# Mutating a minibinder against 6-carboxy-5,6,7,8-tetrahydropterin synthase

The target is 6-carboxy-5,6,7,8-tetrahydropterin synthase from Betaproteobacteria.

Target sequence: MSRTHVQKPVAARERALKRTPEPSERSARAHAATETRARFTLSRSFVFEAAHTLNRRDIDPPSMDASRRIHGHSYRATVEVTGAPMGESGMVLDLAQLDAALTRVSERLDHRLLDDVAGLGPATLENLCAFIWRALAPHLVGLSRVTVSRDARGDACSLSMREA

Starting binder sequence: MIEYAAETFAEAMEGVNVEALSEEELEARLRNSKRFMEQYEGIKMDDEEFEEFKEAAKEKMKQQ

Predicted structure:
């Protein structure tokens, strides 16, 4: 009768290394956090492949008479939403809502020439952060940070707003 | 500036069933967009201007 969950290999993988509180303890803790104004930040990422033209201040002779160069990158956008857990669900935000919002933004950027994306301006990491924020703000109350990175190049830019 | 803000909000909300949102939910979304517009776009709104923004956004979403 008392077969322990520690003997089930699937359930014991990485979760067995972390003590999970009982459901009633988790519910009580989430409820208390809501009452104490505790704030949590959820994050989610998406990747998009996009290209842009490059205007160089400094032109080498072989490339000086050529047309603009086109650079393609793999971008990662990480979106953070901050707030208090809600009700009995214990969640800051409905994850399906978050996924839907990110999918909509991704479709405007993925496989695009960024020069042609209306409202973006120059294809800088800063402008990508602002573009994503602008598109997400009507959907994600509690939006607190947008980070755009090019992991292969090792650069990133984060946008966050002053607290109200 | 209110017109730009309303167009921007409505464009982002395209395809969303606005009728399913409570007034409180819709207002929270509008205020979240207002915060970005103030801090990034430089578009400041007092309380009366915010109501104009809300009504303009509602009108534009009906046209979609």
């Amino acid at each position: 009768m008392s077969r322990t969950h520690v003997q089930k290999p699937v359930a014991a993988r990485e979760r067995a290394l972390k003590r999970t509180p009982e459901p009633s303890e988790r519910s009580a803790r989430a409820h208390a956090a809501t009452e104490t104004r505790a704030r949590f930040t959820l994050s989610r990422s998406f990747v998009f492949e996009a290209a842009h033209t490059l205007n160089r201040r400094d032109i080498d002779p072989p490339s000086m008479d050529a047309s603009r160069r086109i650079h393609g990158h793999s971008y990662r956008a990480t979106v953070e939403v901050t707030g208090a857990p809600m009700g009995e669900s214990g969640m800051v935000l409905d994850l399906a809502q978050l996924d839907a919002a990110l999918t909509r933004v991704s479709e405007r950027l993925d496989h695009r020439l960024l020069d042609d994306v209306a409202g973006l301006g120059p294809a800088t990491l800063e402008n990508l952060c602002a573009f994503i924020w602008r598109a997400l703000a009507p959907h994600l109350v509690g939006l607190s940070r947008v980070t755009v990175s090019r992991d292969a190049r090792g650069d990133a830019c984060s946008l966050s707003m002053r607290e109200a | 500036m209110i017109e730009y803000a309303a167009e921007t909000f409505a464009e982002a909300m395209e395809g969303v069933n606005v009728e399913a949102l409570s007034e409180e939910e819709l207002e929270a979304r509008l205020r979240n967009s207002k915060r970005f517009m103030e801090q990034y776009e430089g578009i400041k709104m007092d309380d009366e201007e915010f109501e104009e923004f809300k009504e303009a956004a509602k009108e534009k979403m009906k046209q979609q």

All structures here were computed, as was every judgment of whether a mutation strengthened, weakened or preserved binding; nothing was measured.

## The end of the second helix and the loop at position 14

The F36R form of the binder was predicted to grip the target far less tightly than the starting sequence. Phe36, in the binder's second helix, had rested against the target's Ala130, Trp133, Arg134 and Met161. With arginine there, the binder could not be placed reliably on the target. The mutation probably failed because it brought a positive charge to a largely nonpolar patch, close to the target's own positive Arg134.

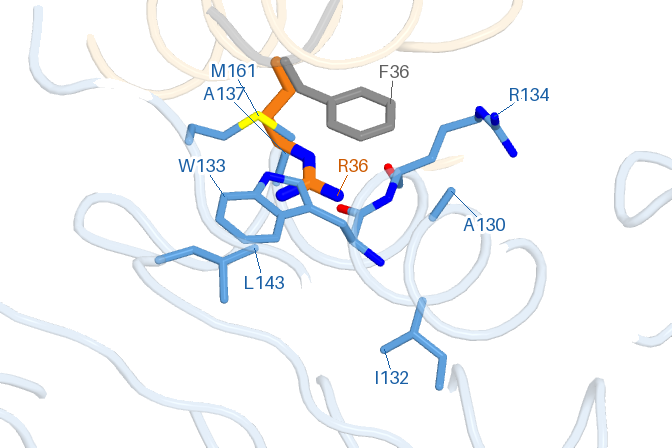
F36R laid onto the earlier design's pose near target Ala130, Trp133, Arg134 and Met161, with the old side chain gray, the new one orange and target residues blue. Only one of the repeated predictions is pictured each time, with dashes for its possible hydrogen bonds; the text follows the consensus of the predictions, so the two can differ.

The E14L variant was predicted to bind less tightly than the parent sequence. Glu14, in a binder loop, only grazed the target's Arg104, and leucine did the same. Elsewhere, the binder's Met13 lost contact with target Pro138, and its Arg29 and Asn32 lost hydrogen bonds to the backbone of Pro138 and Ala137, respectively. Binder Arg29 gained a hydrogen bond to target His139, and binder Tyr40 reached target Leu159. These shifts may account for the decline, but the contacts do not show how leucine caused them.

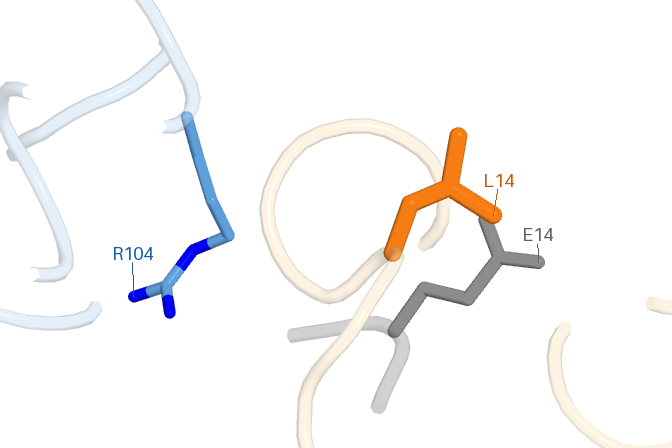
E14L beside the target's Arg104.

With E41D, binding was expected to increase relative to the parent sequence. Glu41, in the binder's second helix, had formed a salt bridge with the target's Arg134. Aspartate kept that bridge, and the binder's Tyr40 gained contact with target Met161. Being one methylene shorter, aspartate may hold the same charge in place with less flexibility to give up on binding. E41D was carried forward.

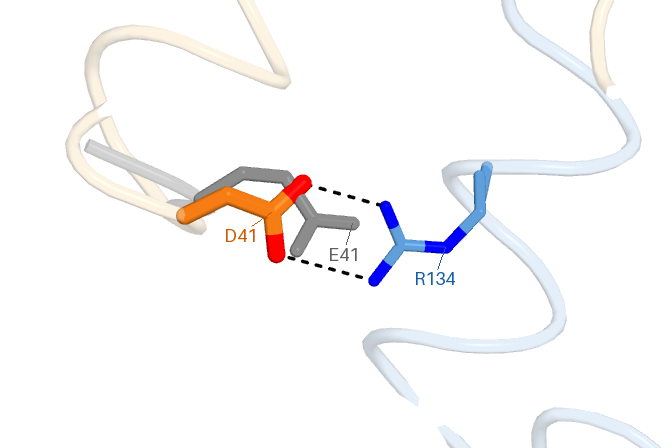
E41D with the target's Arg134.

For F36I, predicted affinity fell steeply from that of the new parent sequence. Isoleucine met the same target residues as phenylalanine: Ala130, Trp133, Arg134 and Met161. However, the binder's Tyr40 lost its contact with Met161, and the backbone of its Glu14 lost a hydrogen bond to target Arg104. Touching the same neighbors need not mean fitting them equally well, and a smaller, branched side chain probably could not replace the broad face of an aromatic ring.

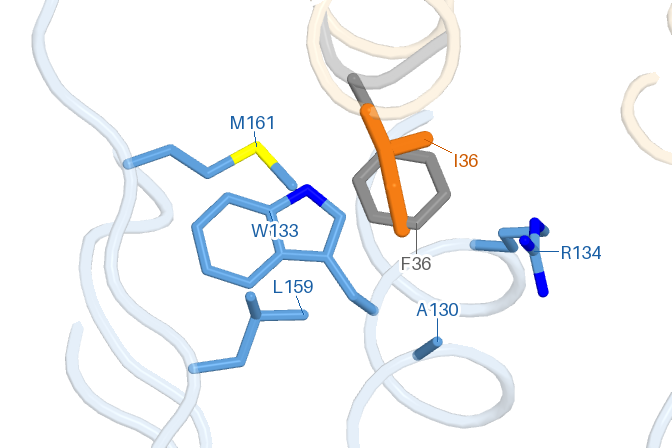
F36I among the target's Ala130, Trp133, Arg134, Leu159 and Met161.

The D41G variant was modelled as an impaired binder. Glycine made no lasting contact with the target, so the salt bridge from the binder's Asp41 to target Arg134 disappeared. Together with E41D, this suggested that a negative charge is useful here, although glycine's tendency to loosen helices may also have contributed.

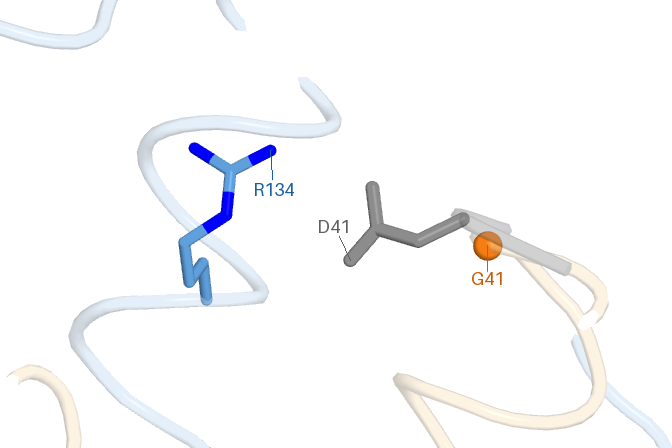
D41G next to the target's Arg134.

## The second helix along target residues 137 to 141

The R29E form was predicted to hold the target much more weakly than the parent sequence. Arg29, in the binder's second helix, had lain against the target's Pro138 and hydrogen-bonded to its backbone. The glutamate variant gave no dependable model of the complex. A proline backbone offers only a carbonyl oxygen for hydrogen bonding, so its partner must be a donor. Arginine is one and charged glutamate is not, which may explain part of the loss.

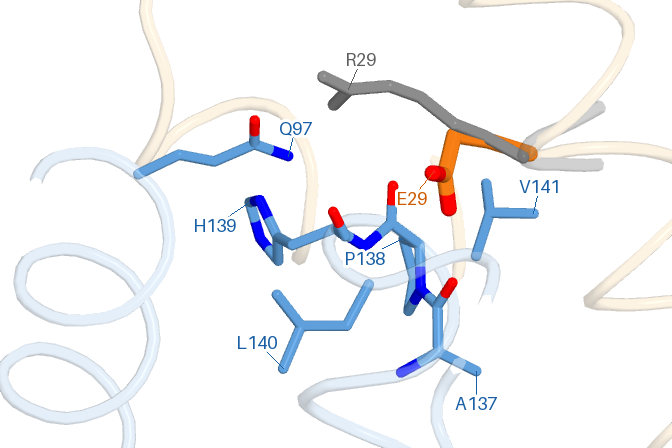
R29E laid onto the earlier design's pose near the target's Gln97, Ala137, Pro138, His139 and Val141.

The N32S variant was predicted to bind more tightly than the parent sequence. Asn32, about one helical turn further along the binder, had hydrogen-bonded to the backbone of target Ala137 and Leu140 and rested against Val141. Serine kept only the bond to Ala137, while the binder's Arg35 gained a hydrogen bond to the backbone of target Arg162. A smaller polar side chain may have let the helix settle more comfortably, even with fewer contacts of its own. N32S joined E41D in the parent sequence.

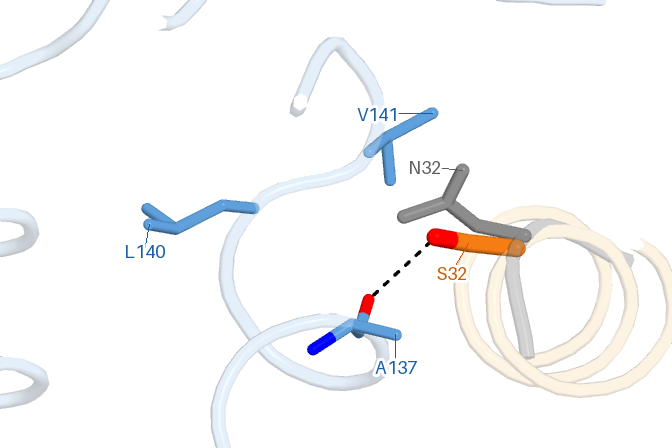
N32S with the target's Ala137, Leu140 and Val141.

When R29E was tried again, now with Ser32 present, binding was expected to decrease sharply relative to the parent sequence. The binder's Arg29 had still been lying against target Pro138 and bonding to its backbone, and replacing it again left the binder's placement uncertain. Serine at position 32 apparently did not reduce the need for this interaction.

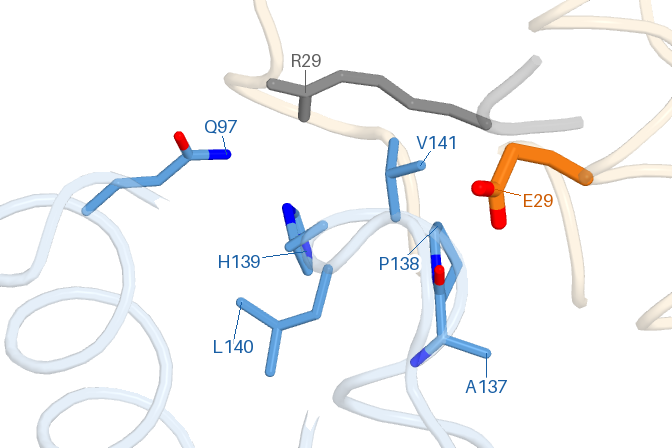
R29E near the target's Gln97, Ala137, Pro138, His139, Leu140 and Val141.

For R29M, predicted affinity declined from that of the parent sequence, though less than with glutamate. Methionine preserved the contact with target Pro138 but could not make the hydrogen bond to its backbone. A new salt bridge between binder Glu11 and target Arg108, and a new contact between binder Phe36 and target Leu159, did not make up the difference. Arginine therefore seemed to do two jobs, covering the proline with its long stem and donating a hydrogen bond with its tip. Methionine could imitate only the stem.

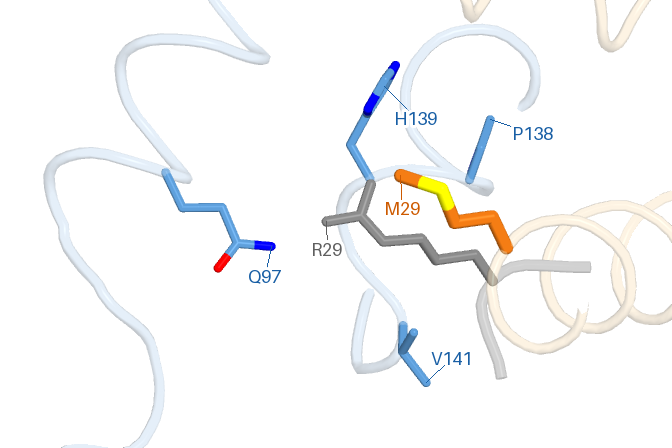
R29M beside the target's Gln97, Pro138, His139 and Val141.

## The second helix facing Trp133 and the target's C-terminal end

The F36G variant was modelled as a severely impaired binder. Where the binder's Phe36 had covered target Ala130, Trp133, Arg134 and Met161, glycine only brushed Trp133 and Met161. The binder's Tyr40 reached target Leu159, but its Arg35 lost the hydrogen bond to the backbone of target Arg162. Removing the ring probably left a gap and may have weakened the helix. With arginine and isoleucine also faring badly, both the size and the nonpolar, flat shape of phenylalanine appeared to matter.

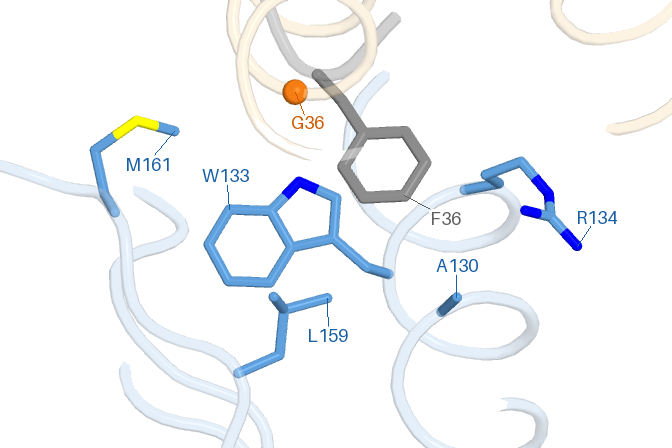
F36G among the target's Ala130, Trp133, Arg134, Leu159 and Met161.

The S32V form was predicted to grip the target far less tightly than the parent sequence. The binder's Ser32 had hydrogen-bonded to the backbone of target Ala137, and with valine no trustworthy arrangement of the complex emerged. Valine lacks the donor group that serine and asparagine both carry. It also branches close to the backbone, which may be awkward where a helix runs near its partner.

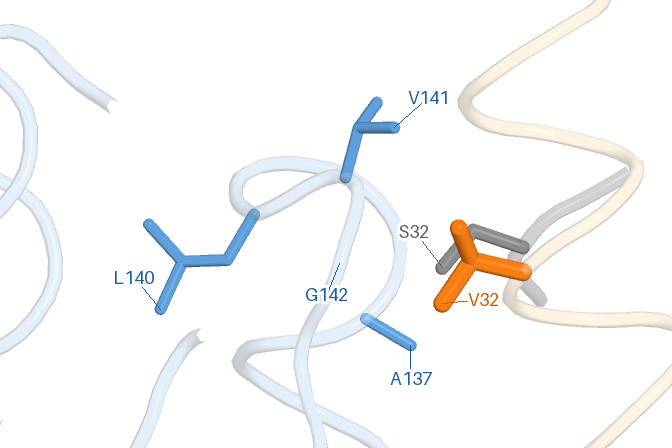
S32V near the target's Ala137, Leu140, Val141 and Gly142.

The R35W variant was predicted to bind much less tightly than the parent sequence. Arg35, in the binder's second helix, had hydrogen-bonded to the backbone of target Arg162 and leaned on Ala164. Tryptophan instead lay against target Met161, Arg162 and Glu163, without that bond. The binder's Phe36 and Tyr40 both reached target Leu159, but its Arg29 lost the hydrogen bond to the backbone of target Pro138. The rigid ring may have shifted the helix, gaining surface contact at the expense of well-aligned polar interactions.

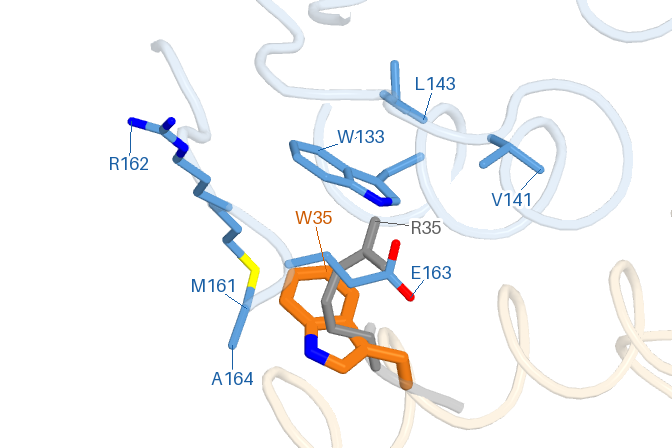
R35W with the target's Trp133, Val141, Leu143, Met161, Arg162, Glu163 and Ala164.

With S32F, binding was expected to drop far below that of the parent sequence. Phenylalanine spread across the target's Trp133, Ala137, Leu140, Val141, Leu143 and Met161, and the binder's Phe36 gained contact with target Leu159. Yet serine's hydrogen bond to the Ala137 backbone was gone. As with valine, a nonpolar group may have covered a backbone carbonyl without supplying a partner for it, and the ring may also have crowded the site. More contact did not mean a better prediction.

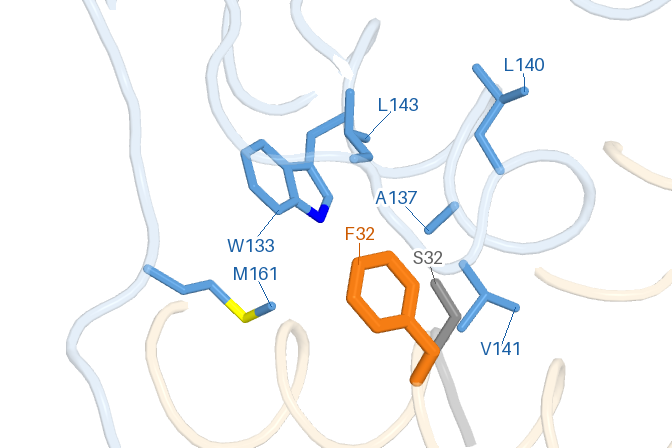
S32F among the target's Trp133, Ala137, Leu140, Val141, Leu143 and Met161.

## The loop near Arg104 and the helix near Pro138

For E14M, predicted affinity showed no real departure from the parent sequence. The binder's Glu14 had only skimmed target Arg104, and methionine made no persistent contact with the target. Binder Arg35 lost its hydrogen bond to the backbone of target Arg162 without an evident penalty, so that bond alone was unlikely to explain the R35W result. The charge at position 14 seemed dispensable, and E14M was not kept.

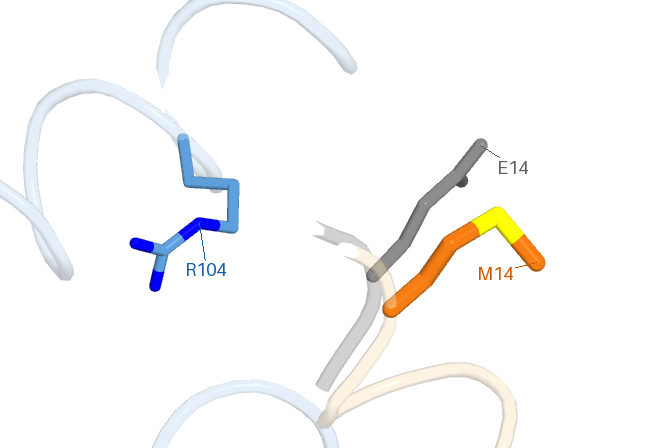
E14M beside the target's Arg104.

The R29I variant was modelled as a much poorer binder than the parent sequence. Without the binder's Arg29 lying on target Pro138 and bonding to its backbone, the position of the binder could not be established with confidence. Like methionine, isoleucine has no side-chain donor, but it is also shorter and branched. It probably imitated arginine's stem less well, which would fit its larger loss.

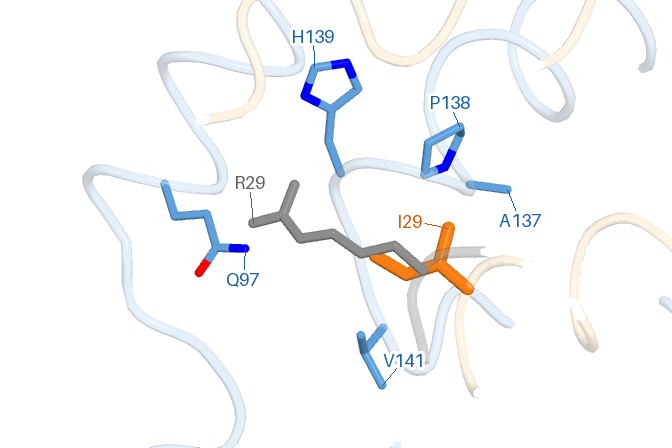
R29I near the target's Gln97, Ala137, Pro138, His139 and Val141.

The S33M form was predicted to grip the target about as tightly as the parent sequence. Ser33, in the binder's second helix, had made only glancing contact with target Ala137 and Pro138, whereas methionine settled against Arg134 and Pro138. There was apparently room for a longer side chain, though the cost of ordering a flexible one may have offset the added contact. Serine was retained.

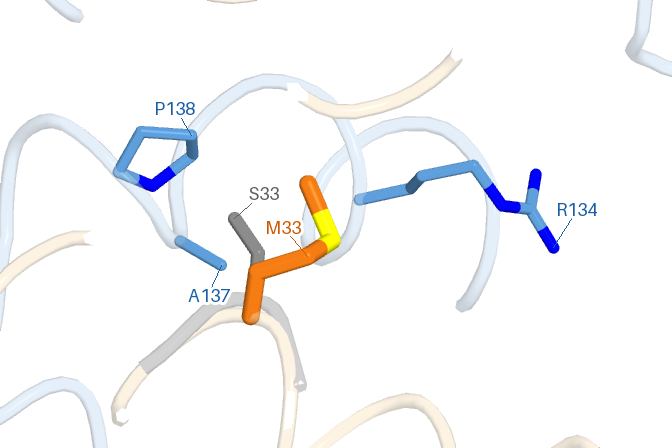
S33M with the target's Arg134, Ala137 and Pro138.

The E14A variant was predicted to bind about as tightly as the parent sequence. In place of the faint contact made by the binder's Glu14, Ala14 hydrogen-bonded to target Arg104 through its backbone, which requires no particular side chain. Alanine and methionine were thus both tolerated, so lost charge was an unlikely explanation for the earlier decline with leucine. E14A was not carried forward.

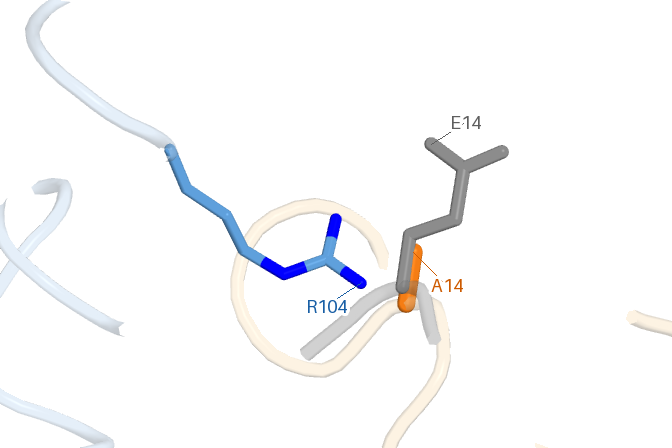
E14A beside the target's Arg104.

## The interface as a whole

The best design was N32S/E41D. It was predicted to bind better than the starting sequence, and its interface was modelled with confidence.

Final binder sequence: MIEYAAETFAEAMEGVNVEALSEEELEARLRSSKRFMEQYDGIKMDDEEFEEFKEAAKEKMKQQ

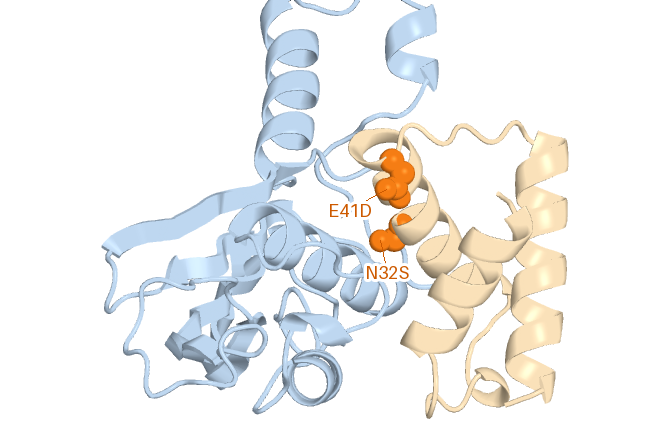
The whole final complex, with the target pale blue, the binder pale orange and the side chains changed by N32S/E41D as orange spheres.

The binder's first helix contributed Thr8 against target Arg134 and Phe9, Ala12 and Met13 around target Pro138, with the backbone of Ala12 also bonding to target His139. In the second helix, Ala28 met target Val141, while Gln39 and Tyr40 met target Met161. None of these binder positions was mutated, so their preferences remain untested.

Among the positions explored, the predictions favor a flat, nonpolar ring at binder position 36, where phenylalanine covers the target's patch around Trp133 and Met161. They favor hydrogen-bond donors facing the target's backbone: a long arginine at 29 for Pro138, a small serine at 32 for Ala137, and arginine over tryptophan at 35 near Arg162. At binder position 41 they favor an acid paired with target Arg134, preferably aspartate. Binder positions 14 and 33 offered no predicted gain, and leucine at 14 was unfavorable.

The predictions argue against shrinking or charging the side chain at binder position 36, putting acidic or nonpolar residues at 29, and removing the acid at 41. They also argue against adding hydrophobic bulk at 32 or 35, even when it touches more of the target.